# A nanobody against dephospho-CoA kinase

A histidine at the end of a short helix marks this site on dephospho-CoA kinase from Verrucomicrobiota. Its ring offers both a flat packing surface and hydrogen-bonding groups.

Target sequence: MRLGLTGGIGCGKSTVVQVFREAGWRALETDRIVADLLDHDESVRSTLRARWPEVISSEGGLDRKKVAVRVFADEVELRWLEALLHPRVRQEWSDQIDADPQAEWLVEIPLLFEKRLETHFDLTVCVSSSYEIILRRMEGRGYSKSETEQRMCRQMPLADKMSRADHVIFNAGSIEFLKQQTTCLIQQLRQSPTKSD

Starting nanobody, numbered sequentially along the chain: EVQLVESGGGLVQAGGSLRLSCVASGINVSNAFLAWYRQPPGNERDWVATIGKIKPLYADSVKGRFTVSRDNAKNTLYLQMNSLEPEDTATYYCWDDWRQIWGQGTLVTVSS

In silico complex, binder last:
Amino acid sequence: MRLGLTGGIGCGKSTVVQVFREAGWRALETDRIVADLLDHDESVRSTLRARWPEVISSEGGLDRKKVAVRVFADEVELRWLEALLHPRVRQEWSDQIDADPQAEWLVEIPLLFEKRLETHFDLTVCVSSSYEIILRRMEGRGYSKSETEQRMCRQMPLADKMSRADHVIFNAGSIEFLKQQTTCLIQQLRQSPTKSD
Amino acid sequence: EVQLVESGGGLVQAGGSLRLSCVASGINVSNAFLAWYRQPPGNERDWVATIGKIKPLYADSVKGRFTVSRDNAKNTLYLQMNSLEPEDTATYYCWDDWRQIWGQGTLVTVSS
């Protein structure tokens, strides 16, 4: 079984991913794939050096803060970086699933529906929360209300993600309850033998 | 060298059917993230249909009338268009999202 996981910023996606992993699912987080590409992929690093020489240090290390500054201020540069990274990220999780197609897979993709990537998954899950809880969680991570709202605007509205997903996990503020909901969903998926494997 | 070549466009009367083909080279359609877009005269390109590894997805305006499929042996993506309406008049493009490559386009004209 192949699940696509999405949700709003600050909704608790990482907690949901961890519960799936503890239940034996193979889980991929696209942000980790991006980080690995930026740190280790020679083609990506060479391309970045050519366009933004300042983001590569004299020691060859990538300064992720300088990358973030470049793309935060300029939508053209953000789209350029996305065009460089997104195809490689998609190829990576697709290749891993194809190498072990009988495993239980979870792929966390922030732009799952925006990029129509649900076409690659059997089912989709959205982790949701209230606006007030999101603001509180993001404040705890050091983000202002304005910074949080700007990040929210770069994704489709959370309500639209919820309506498109096959399952919704709602984070009411309790980590324990979020874990319990996730555990219940995993049990339901394993008790629903609609797949012929 | 990756290339996408569309064909099968033409003039058709409203209510008619047409099948578009997109022949790929330099890639395998079985391992690609392919889509159909269309550009009505004087307008922007609009998404029509996407095919992934598991299931297709369609724009609301074509759902139930259009079917996207692929033939791995011929390395070809298809768009079967039924119950055509004058609003379906456009140049239709094949798109590979992973490689960011467009085809040349094929013109479909639906007369009333």
């Amino acid at each position: 079984m192949r699940l696509g996981l999405t949700g709003g910023i600050g909704c608790g996606k990482s907690t949901v991913v961890q519960v799936f992993r503890e239940a034996g699912w193979r889980a991929l987080e696209t942000d980790r794939i991006v980080a690995d590409l930026l740190d280790h992929d020679e083609s990506v690093r060479s391309t970045l050096r050519a366009r933004w020489p300042e983001v590569i240090s004299s020691e060859g290390g990538l300064d992720r803060k300088k990358v973030a500054v470049r793309v935060f201020a300029d939508e053209v540069e953000l789209r350029w970086l996305e065009a460089l990274l997104h195809p490689r990220v998609r190829q990576e999780w697709s290749d891993q699933i194809d190498a072990d197609p009988q495993a239980e897979w979870l792929v966390e993709i922030p732009l799952l529906f925006e990029k129509r990537l649900e076409t690659h998954f059997d089912l989709t899950v959205c982790v949701s929360s209230s606006y007030e809880i999101i603001l509180r969680r993001m404040e705890g991570r050091g983000y202002s209300k304005s910074e949080t709202e700007q990040r929210m605007c770069r994704q489709m509205p959370l309500a639209d993600k919820m309506s498109r997903a096959d399952h919704v996990i709602f984070n009411a503020g309790s980590i324990e309850f979020l874990k319990q909901q996730t555990t219940c969903l995993i049990q339901q998926l394993r008790q629903s033998p609609t797949k012929s494997d | 060298e990756v290339q996408l070549v569309e064909s099968g466009g033409g003039l058709v009367q409203a209510g008619g059917s047409l099948r578009l083909s997109c022949v790929a080279s330099g890639i395998n359609v079985s391992n690609a993230f392919l889509a159909w877009y269309r550009q009505p005269p004087g307008n922007e390109r609009d998404w029509v249909a996407t095919i992934g590894k598991i299931k297709p997805l369609y724009a609301d305006s074509v759902k139930g009338r259009f079917t996207v499929s692929r033939d791995n042996a011929k390395n070809t993506l298809y768009l079967q268009m039924n119950s055509l309406e004058p609003e379906d008049t456009a140049t239709y493009y094949c798109w590979d999202d992973w490689r960011q490559i467009w085809g040349q386009g094929t013109l479909v004209t639906v007369s009333s």

All structures and outcomes here were model predictions, and none was tested experimentally.

Initially, the target's histidine, His120, met the binder's Phe33 in CDR1 and Lys53 and Ile54 in CDR2. CDR2 also paired backbones with target Thr119, while CDR3 lay against the helix carrying target Arg90. Each mutant was built on the running best and compared with it.

## CDR2 and the surroundings of His120

With p.Lys53Arg + p.Lys55Arg, predicted binding was reduced. Binder residue 53 kept its salt bridge to target Asp98 and gained hydrogen bonds to Ser94 and Thr119, but left His120. Arg55 reached more target backbone and formed a salt bridge with Asp166. The added polar contacts did not explain the decline.

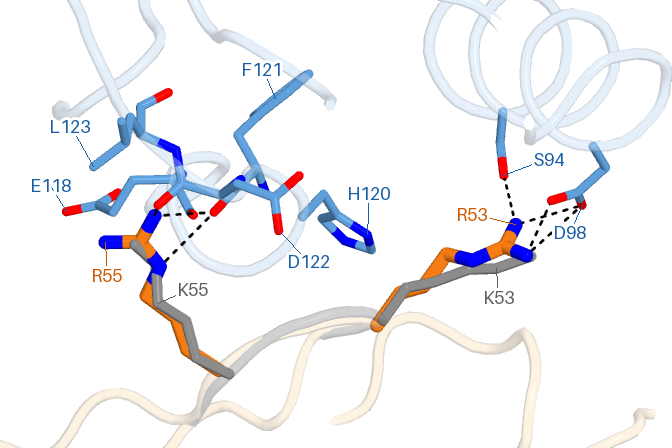
The p.Lys53Arg + p.Lys55Arg mutations near target Ser94, Asp98 and His120, with old side chains gray, new ones orange and target residues blue. Here and below, any dashes link polar atoms that lie close in one sampled model; a bond that most other predictions lack is treated as absent in the text.

The mutant p.Phe33Leu + p.Ile54Pro + p.Lys55Ile was far less likely to bind, by the model, and could not be placed reliably. All three original residues had touched the target's Leu117–Phe121 stretch. Proline lacks an amide hydrogen and may have disrupted the backbone pairing.

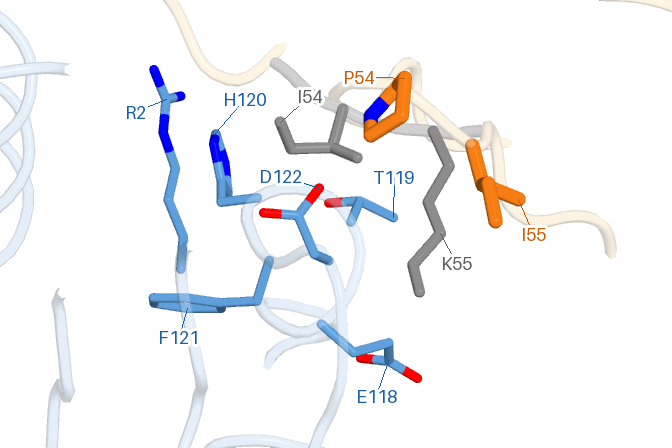
The p.Ile54Pro and p.Lys55Ile mutations, overlaid on the earlier pose near target Thr119–Phe121.

Predicted binding was also greatly reduced by p.Phe33Gln + p.Lys53Tyr + p.Leu57Phe. No dependable pose emerged. The mutations removed the ring against target Leu117 and His120 and the charge facing Asp98, and enlarged the side chain against Arg116; any of these could have mattered.

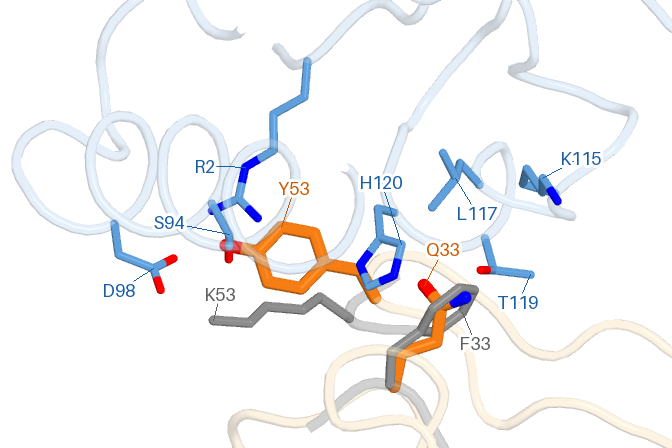
The p.Phe33Gln and p.Lys53Tyr mutations, overlaid on the earlier pose near target Asp98, Leu117 and His120.

The pair p.Gly52His + p.Ile54Val was far inferior by the score, with an uncertain placement. Binder Gly52 had only grazed target Thr119 and His120, but perhaps left no room for a ring. Valine also shortened the side chain lying against Phe121.

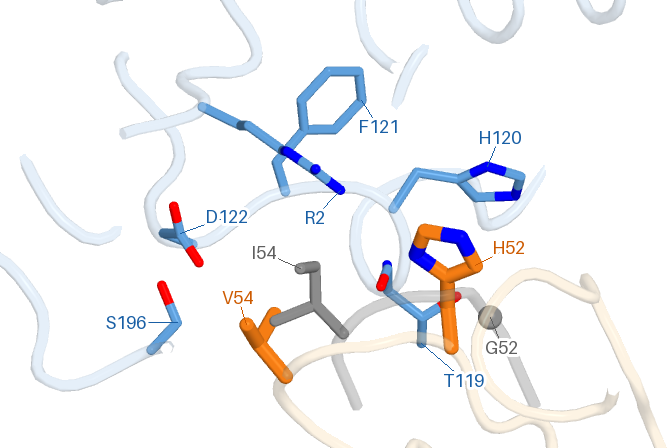
The p.Gly52His + p.Ile54Val mutations near target Thr119, His120 and Phe121.

## CDR3, the Arg90 helix and the CDR2 contacts

The mutant p.Lys55Arg + p.Trp98Ile was expected to be a stronger binder and became the running best. Arg55 kept the backbone pairing with target Thr119, traded a hydrogen bond to Phe121 for one to Glu118, and paired with Asp166, despite the like charge of nearby Lys195. In CDR3, Ile98 retained target Arg90 and Gln91 but gave up Pro87 and Ser94, which were picked up by binder Gln100 and Phe33, respectively. The smaller residue may have let its neighbors settle closer, though neither mutation was tested alone.

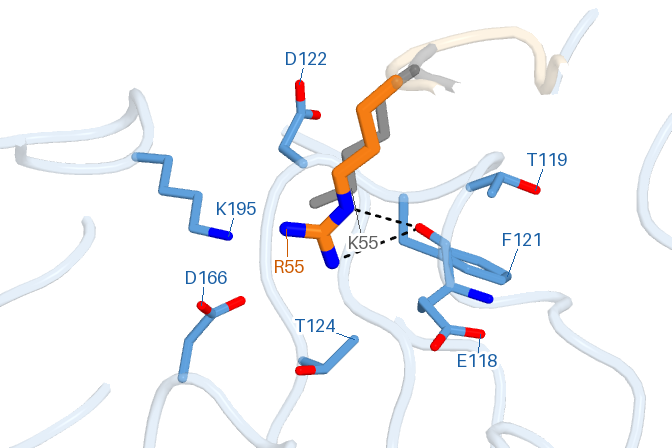
The p.Lys55Arg mutation near target Glu118, Thr119, Asp166 and Lys195.

After p.Pro56Thr + p.Asp97Glu + p.Ile98Phe, predicted binding was sharply reduced. Glu97 preserved the salt bridge to target Arg90, but Phe98 lost Gln91 and Thr56 made no lasting contact. Binder Phe33 also lost Arg90, Trp93 and Ser94, suggesting that the larger CDR3 side chains had disturbed its seat on the helix.

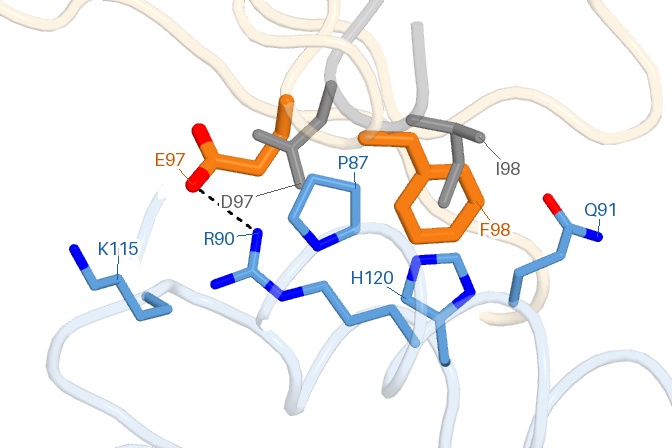
The p.Asp97Glu and p.Ile98Phe mutations near target Pro87, Arg90 and Gln91.

The combination p.Asn31Lys + p.Lys53Arg + p.Leu57Val improved predicted binding and was carried forward. Arg53 added a hydrogen bond to target Ser94 while keeping Asp98, as a branched guanidinium group can. Val57 added Glu118 to its contacts with Arg116 and Thr119, and binder Thr50 reached Arg116. Lys31 remained at the fringe of target Asp98, perhaps offering weak attraction. Both arginines of the first mutant were now present, so their value apparently depended on context.

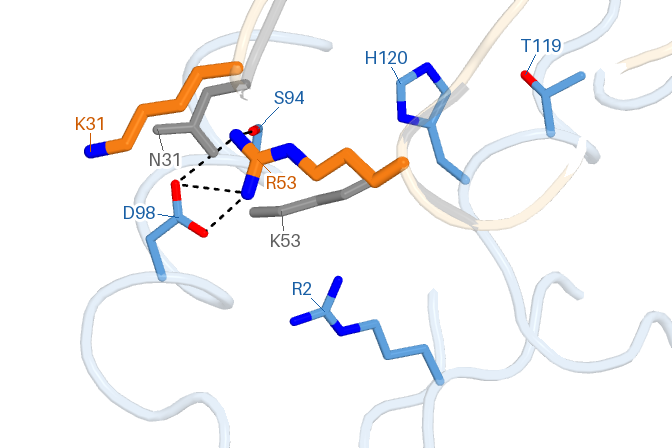
The p.Asn31Lys and p.Lys53Arg mutations near target Ser94 and Asp98.

## Packing along Arg116–Asp122

By the model, p.Ile54Gln + p.Val57Leu was much less likely to bind. The pose shifted: Gln54 lost isoleucine's backbone bond to target Thr119 and its packing on His120 and Phe121, while Leu57 lost Arg116. Binder Phe33 left the Arg90 helix. A polar amide probably suited the aromatic patch poorly.

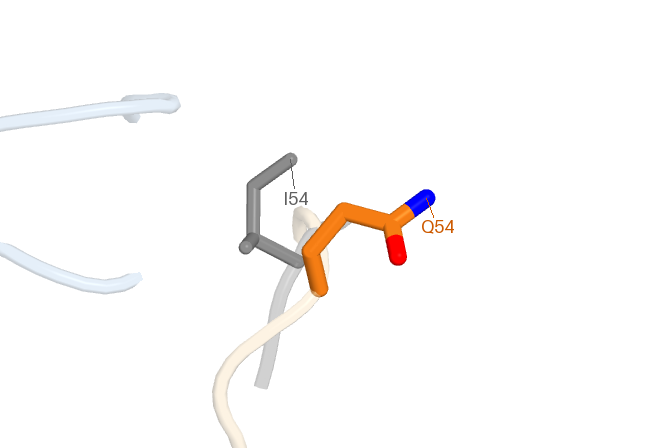
The p.Ile54Gln mutation, with the old binder overlaid on the new pose.

A much weaker binder was expected from p.Ile54Val + p.Arg55Met + p.Ile98Leu, for which the model found no convincing arrangement. Methionine could not reproduce arginine's salt bridge to target Asp166, and the other mutations altered side chains that had rested on Phe121 and the Arg90 helix.

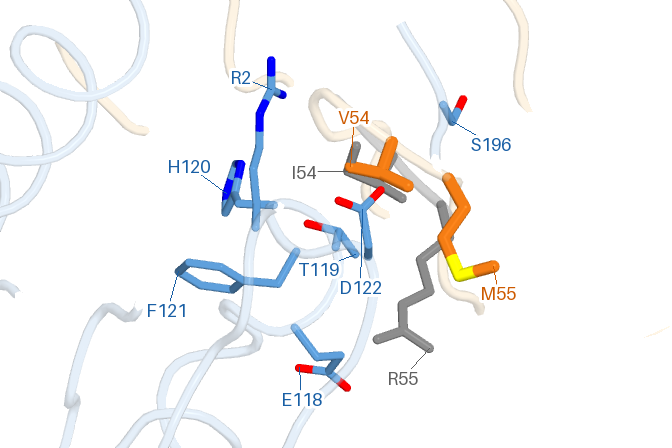
The p.Ile54Val and p.Arg55Met mutations near target Glu118–Asp122.

The mutant p.Thr50Leu + p.Ile98Val proved far inferior by the score, its pose unresolved. Leucine may have crowded target Arg116 and Thr119, where Thr50 had sat, while valine offered less surface to Pro87, Arg90 and Gln91.

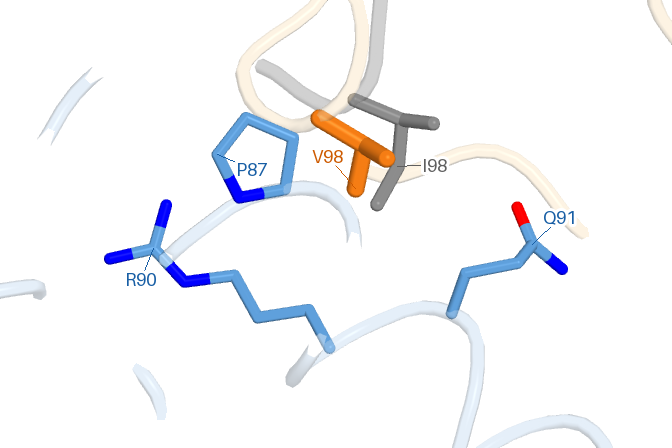
The p.Ile98Val mutation, overlaid on the earlier pose near target Pro87, Arg90 and Gln91.

## The rim beside Thr119 and His120

With p.Ala32Gly + p.Pro56Gln, the design was more likely to bind, by the model, and became the running best. Before and after, these positions only skimmed target His120 and Thr119, respectively. Binder Arg55 gained packing on Glu118, while Thr50 lost Thr119. Added loop flexibility may have helped, but the contacts offered little explanation.

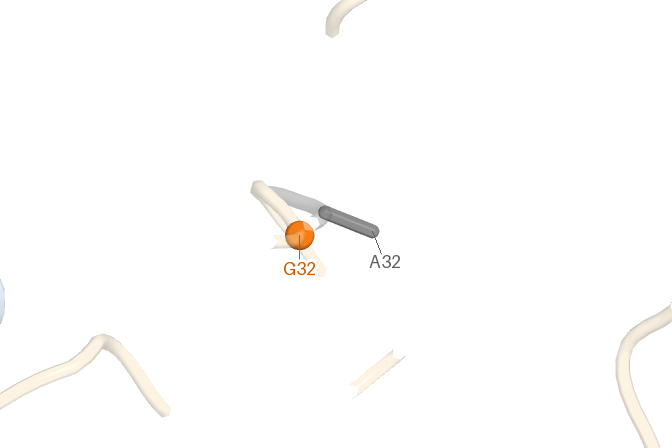
The p.Ala32Gly mutation, with no target residue close enough to be drawn.

Predicted binding was greatly reduced with p.Gly52Asp + p.Ile54Met + p.Arg55Ser, and no trustworthy pose remained. Serine lacked the reach and charge to pair with target Asp166. Aspartate added a side chain beside Thr119, and methionine replaced the branched shape against His120 and Phe121.

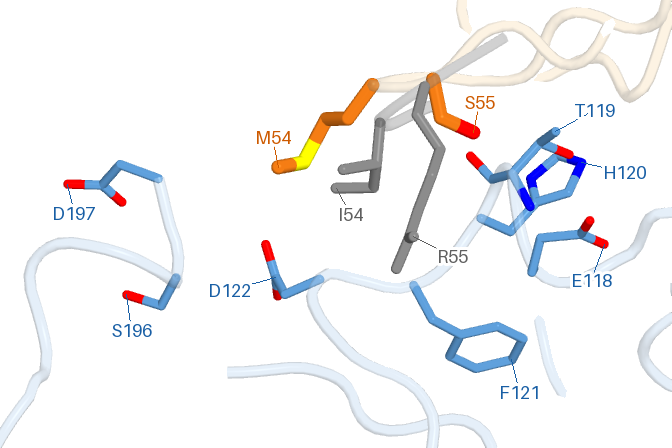
The p.Ile54Met and p.Arg55Ser mutations, overlaid on the earlier pose near target Glu118–Asp122.

## CDR1 and its neighbors across the site

The mutant p.Gly32Ser + p.Phe33Leu + p.Ile98Phe was expected to bind much more weakly. Binder Phe33 had spanned target Arg90, Trp93, Ser94, Leu117 and His120; leucine retained only His120. Phe98 exchanged Pro87 for Arg90, Ser94 and His120, apparently without compensating. Ser32 stayed peripheral, and binder Arg53 lost its hydrogen bond to Ser94.

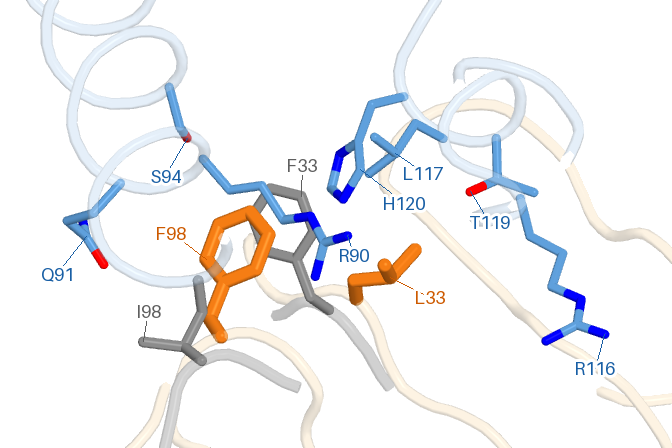
The p.Phe33Leu and p.Ile98Phe mutations near target Arg90, Ser94, Leu117 and His120.

For p.Gly32Ala + p.Gln56Thr, the result was far inferior by the score. Both positions remained marginal to target His120 and Thr119, so contacts did not account for the drop. An effect on loop conformation was possible.

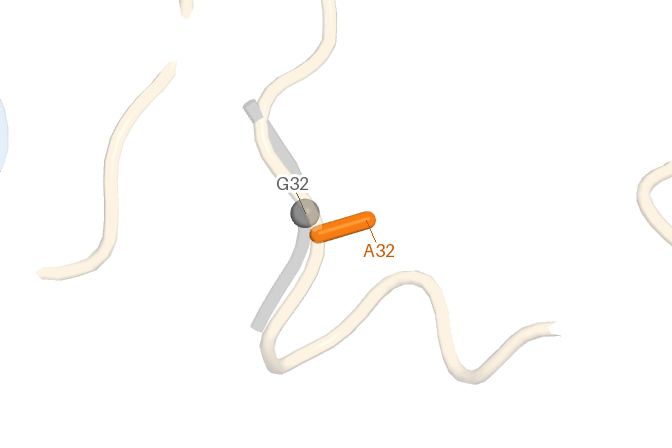
The p.Gly32Ala mutation, with no target residue near enough to appear.

The mutations p.Lys31Arg + p.Ile51Tyr made binding far less likely, by the model. Residue 31 stayed on the edge of target Asp98, Tyr51 lost a faint contact with Thr119, and binder Ile98 left Pro87. These small changes explained little, although the bulky tyrosine might have distorted the base of CDR2.

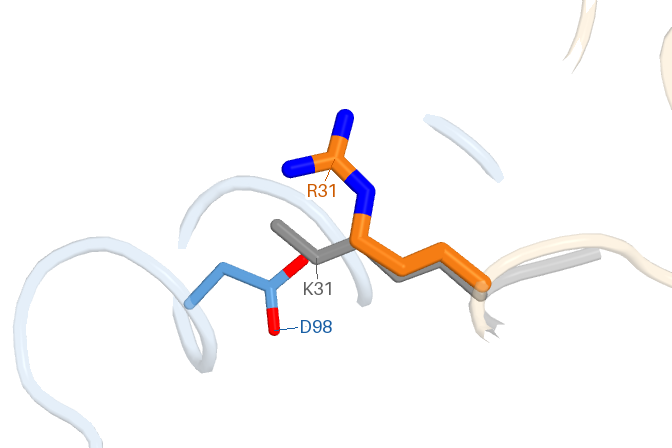
The p.Lys31Arg mutation near target Asp98.

With p.Phe33Leu + p.Arg55Lys, a much weaker binder was expected. Lysine kept the salt bridge to target Asp166 and most backbone bonds but lost Glu118. Leu33 again touched only His120, and binder Ile98 lost Pro87. The repeated pattern suggested that leucine could not span the two target helices as phenylalanine did.

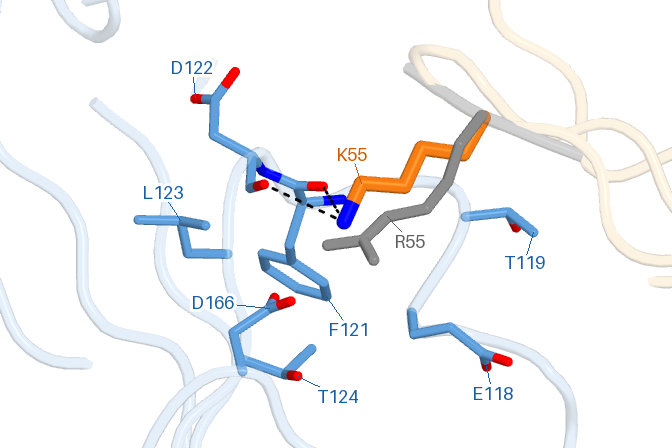
The p.Arg55Lys mutation near target Glu118, Asp122 and Asp166.

The pair p.Gly32Lys + p.Gly52Leu greatly reduced predicted binding and left the placement in doubt. Both glycines had bordered target His120, where large side chains may have obstructed a close approach.

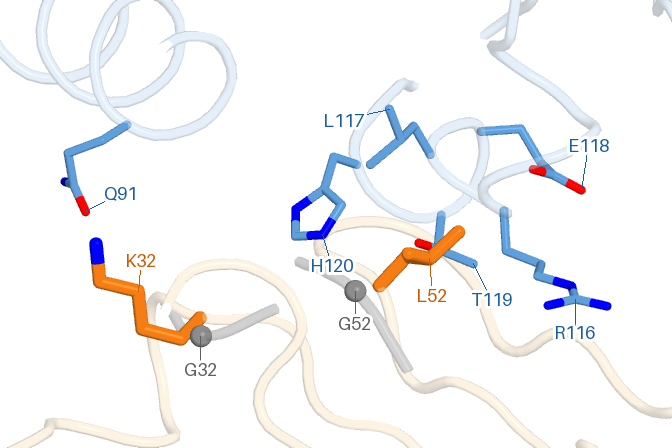
The p.Gly32Lys + p.Gly52Leu mutations, overlaid on the earlier pose near target Thr119 and His120.

The mutant p.Gly52Pro + p.Arg55Lys + p.Ile98Leu was far inferior by the score, without a credible pose. Proline may have forced CDR2 out of the shape that paired with target Thr119. The accompanying mutations altered residues that had met Glu118 and Pro87, so the cause remained uncertain.

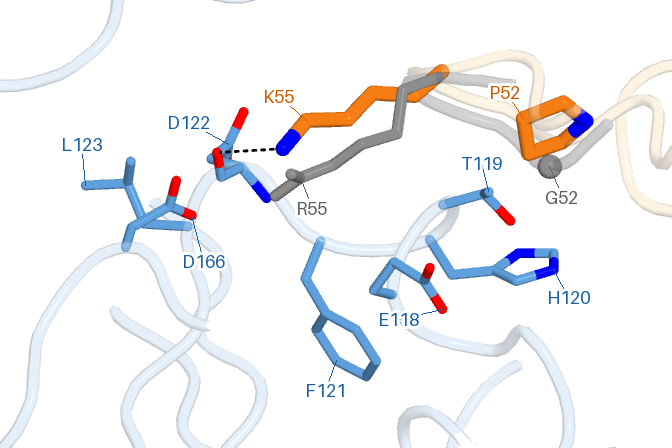
The p.Gly52Pro and p.Arg55Lys mutations near target Glu118–Asp122 and Asp166.

## What the target asked of a binder

The overall best carried p.Asn31Lys + p.Ala32Gly + p.Lys53Arg + p.Lys55Arg + p.Pro56Gln + p.Leu57Val + p.Trp98Ile. Its predicted binding was greatly improved over the start, and its interface was modelled with confidence.

Final sequence: EVQLVESGGGLVQAGGSLRLSCVASGINVSKGFLAWYRQPPGNERDWVATIGRIRQVYADSVKGRFTVSRDNAKNTLYLQMNSLEPEDTATYYCWDDIRQIWGQGTLVTVSS

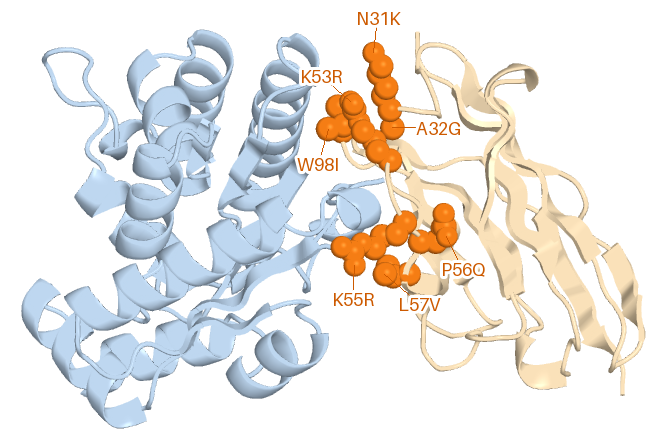
The final complex, with the target pale blue, the binder pale orange and side chains differing from the start as orange spheres.

The predictions favored an aromatic ring at binder position 33, spanning target His120 and the Arg90 helix, and a CDR2 backbone paired with Thr119. Within CDR2, they favored glycine at 52, branched hydrophobic Ile54 against His120 and Phe121, and long cations on either side: Arg53 for Asp98 and Ser94, and Arg55 for Asp166 and the Glu118–Asp122 backbone. Binder Trp47, Thr50 and Val57 covered target Arg116, Asp97 supplied an anion for Arg90, and compact Ile98 joined Gln100 against Pro87.

The predictions disfavored every mutant that replaced binder Phe33, Gly52 or Ile54, removed the charge at 55, or exchanged Ile98. At the rim, Gly32 with Gln56 fared best despite little direct contact. Because mutations always came in groups, these preferences described combinations rather than proven effects of single residues.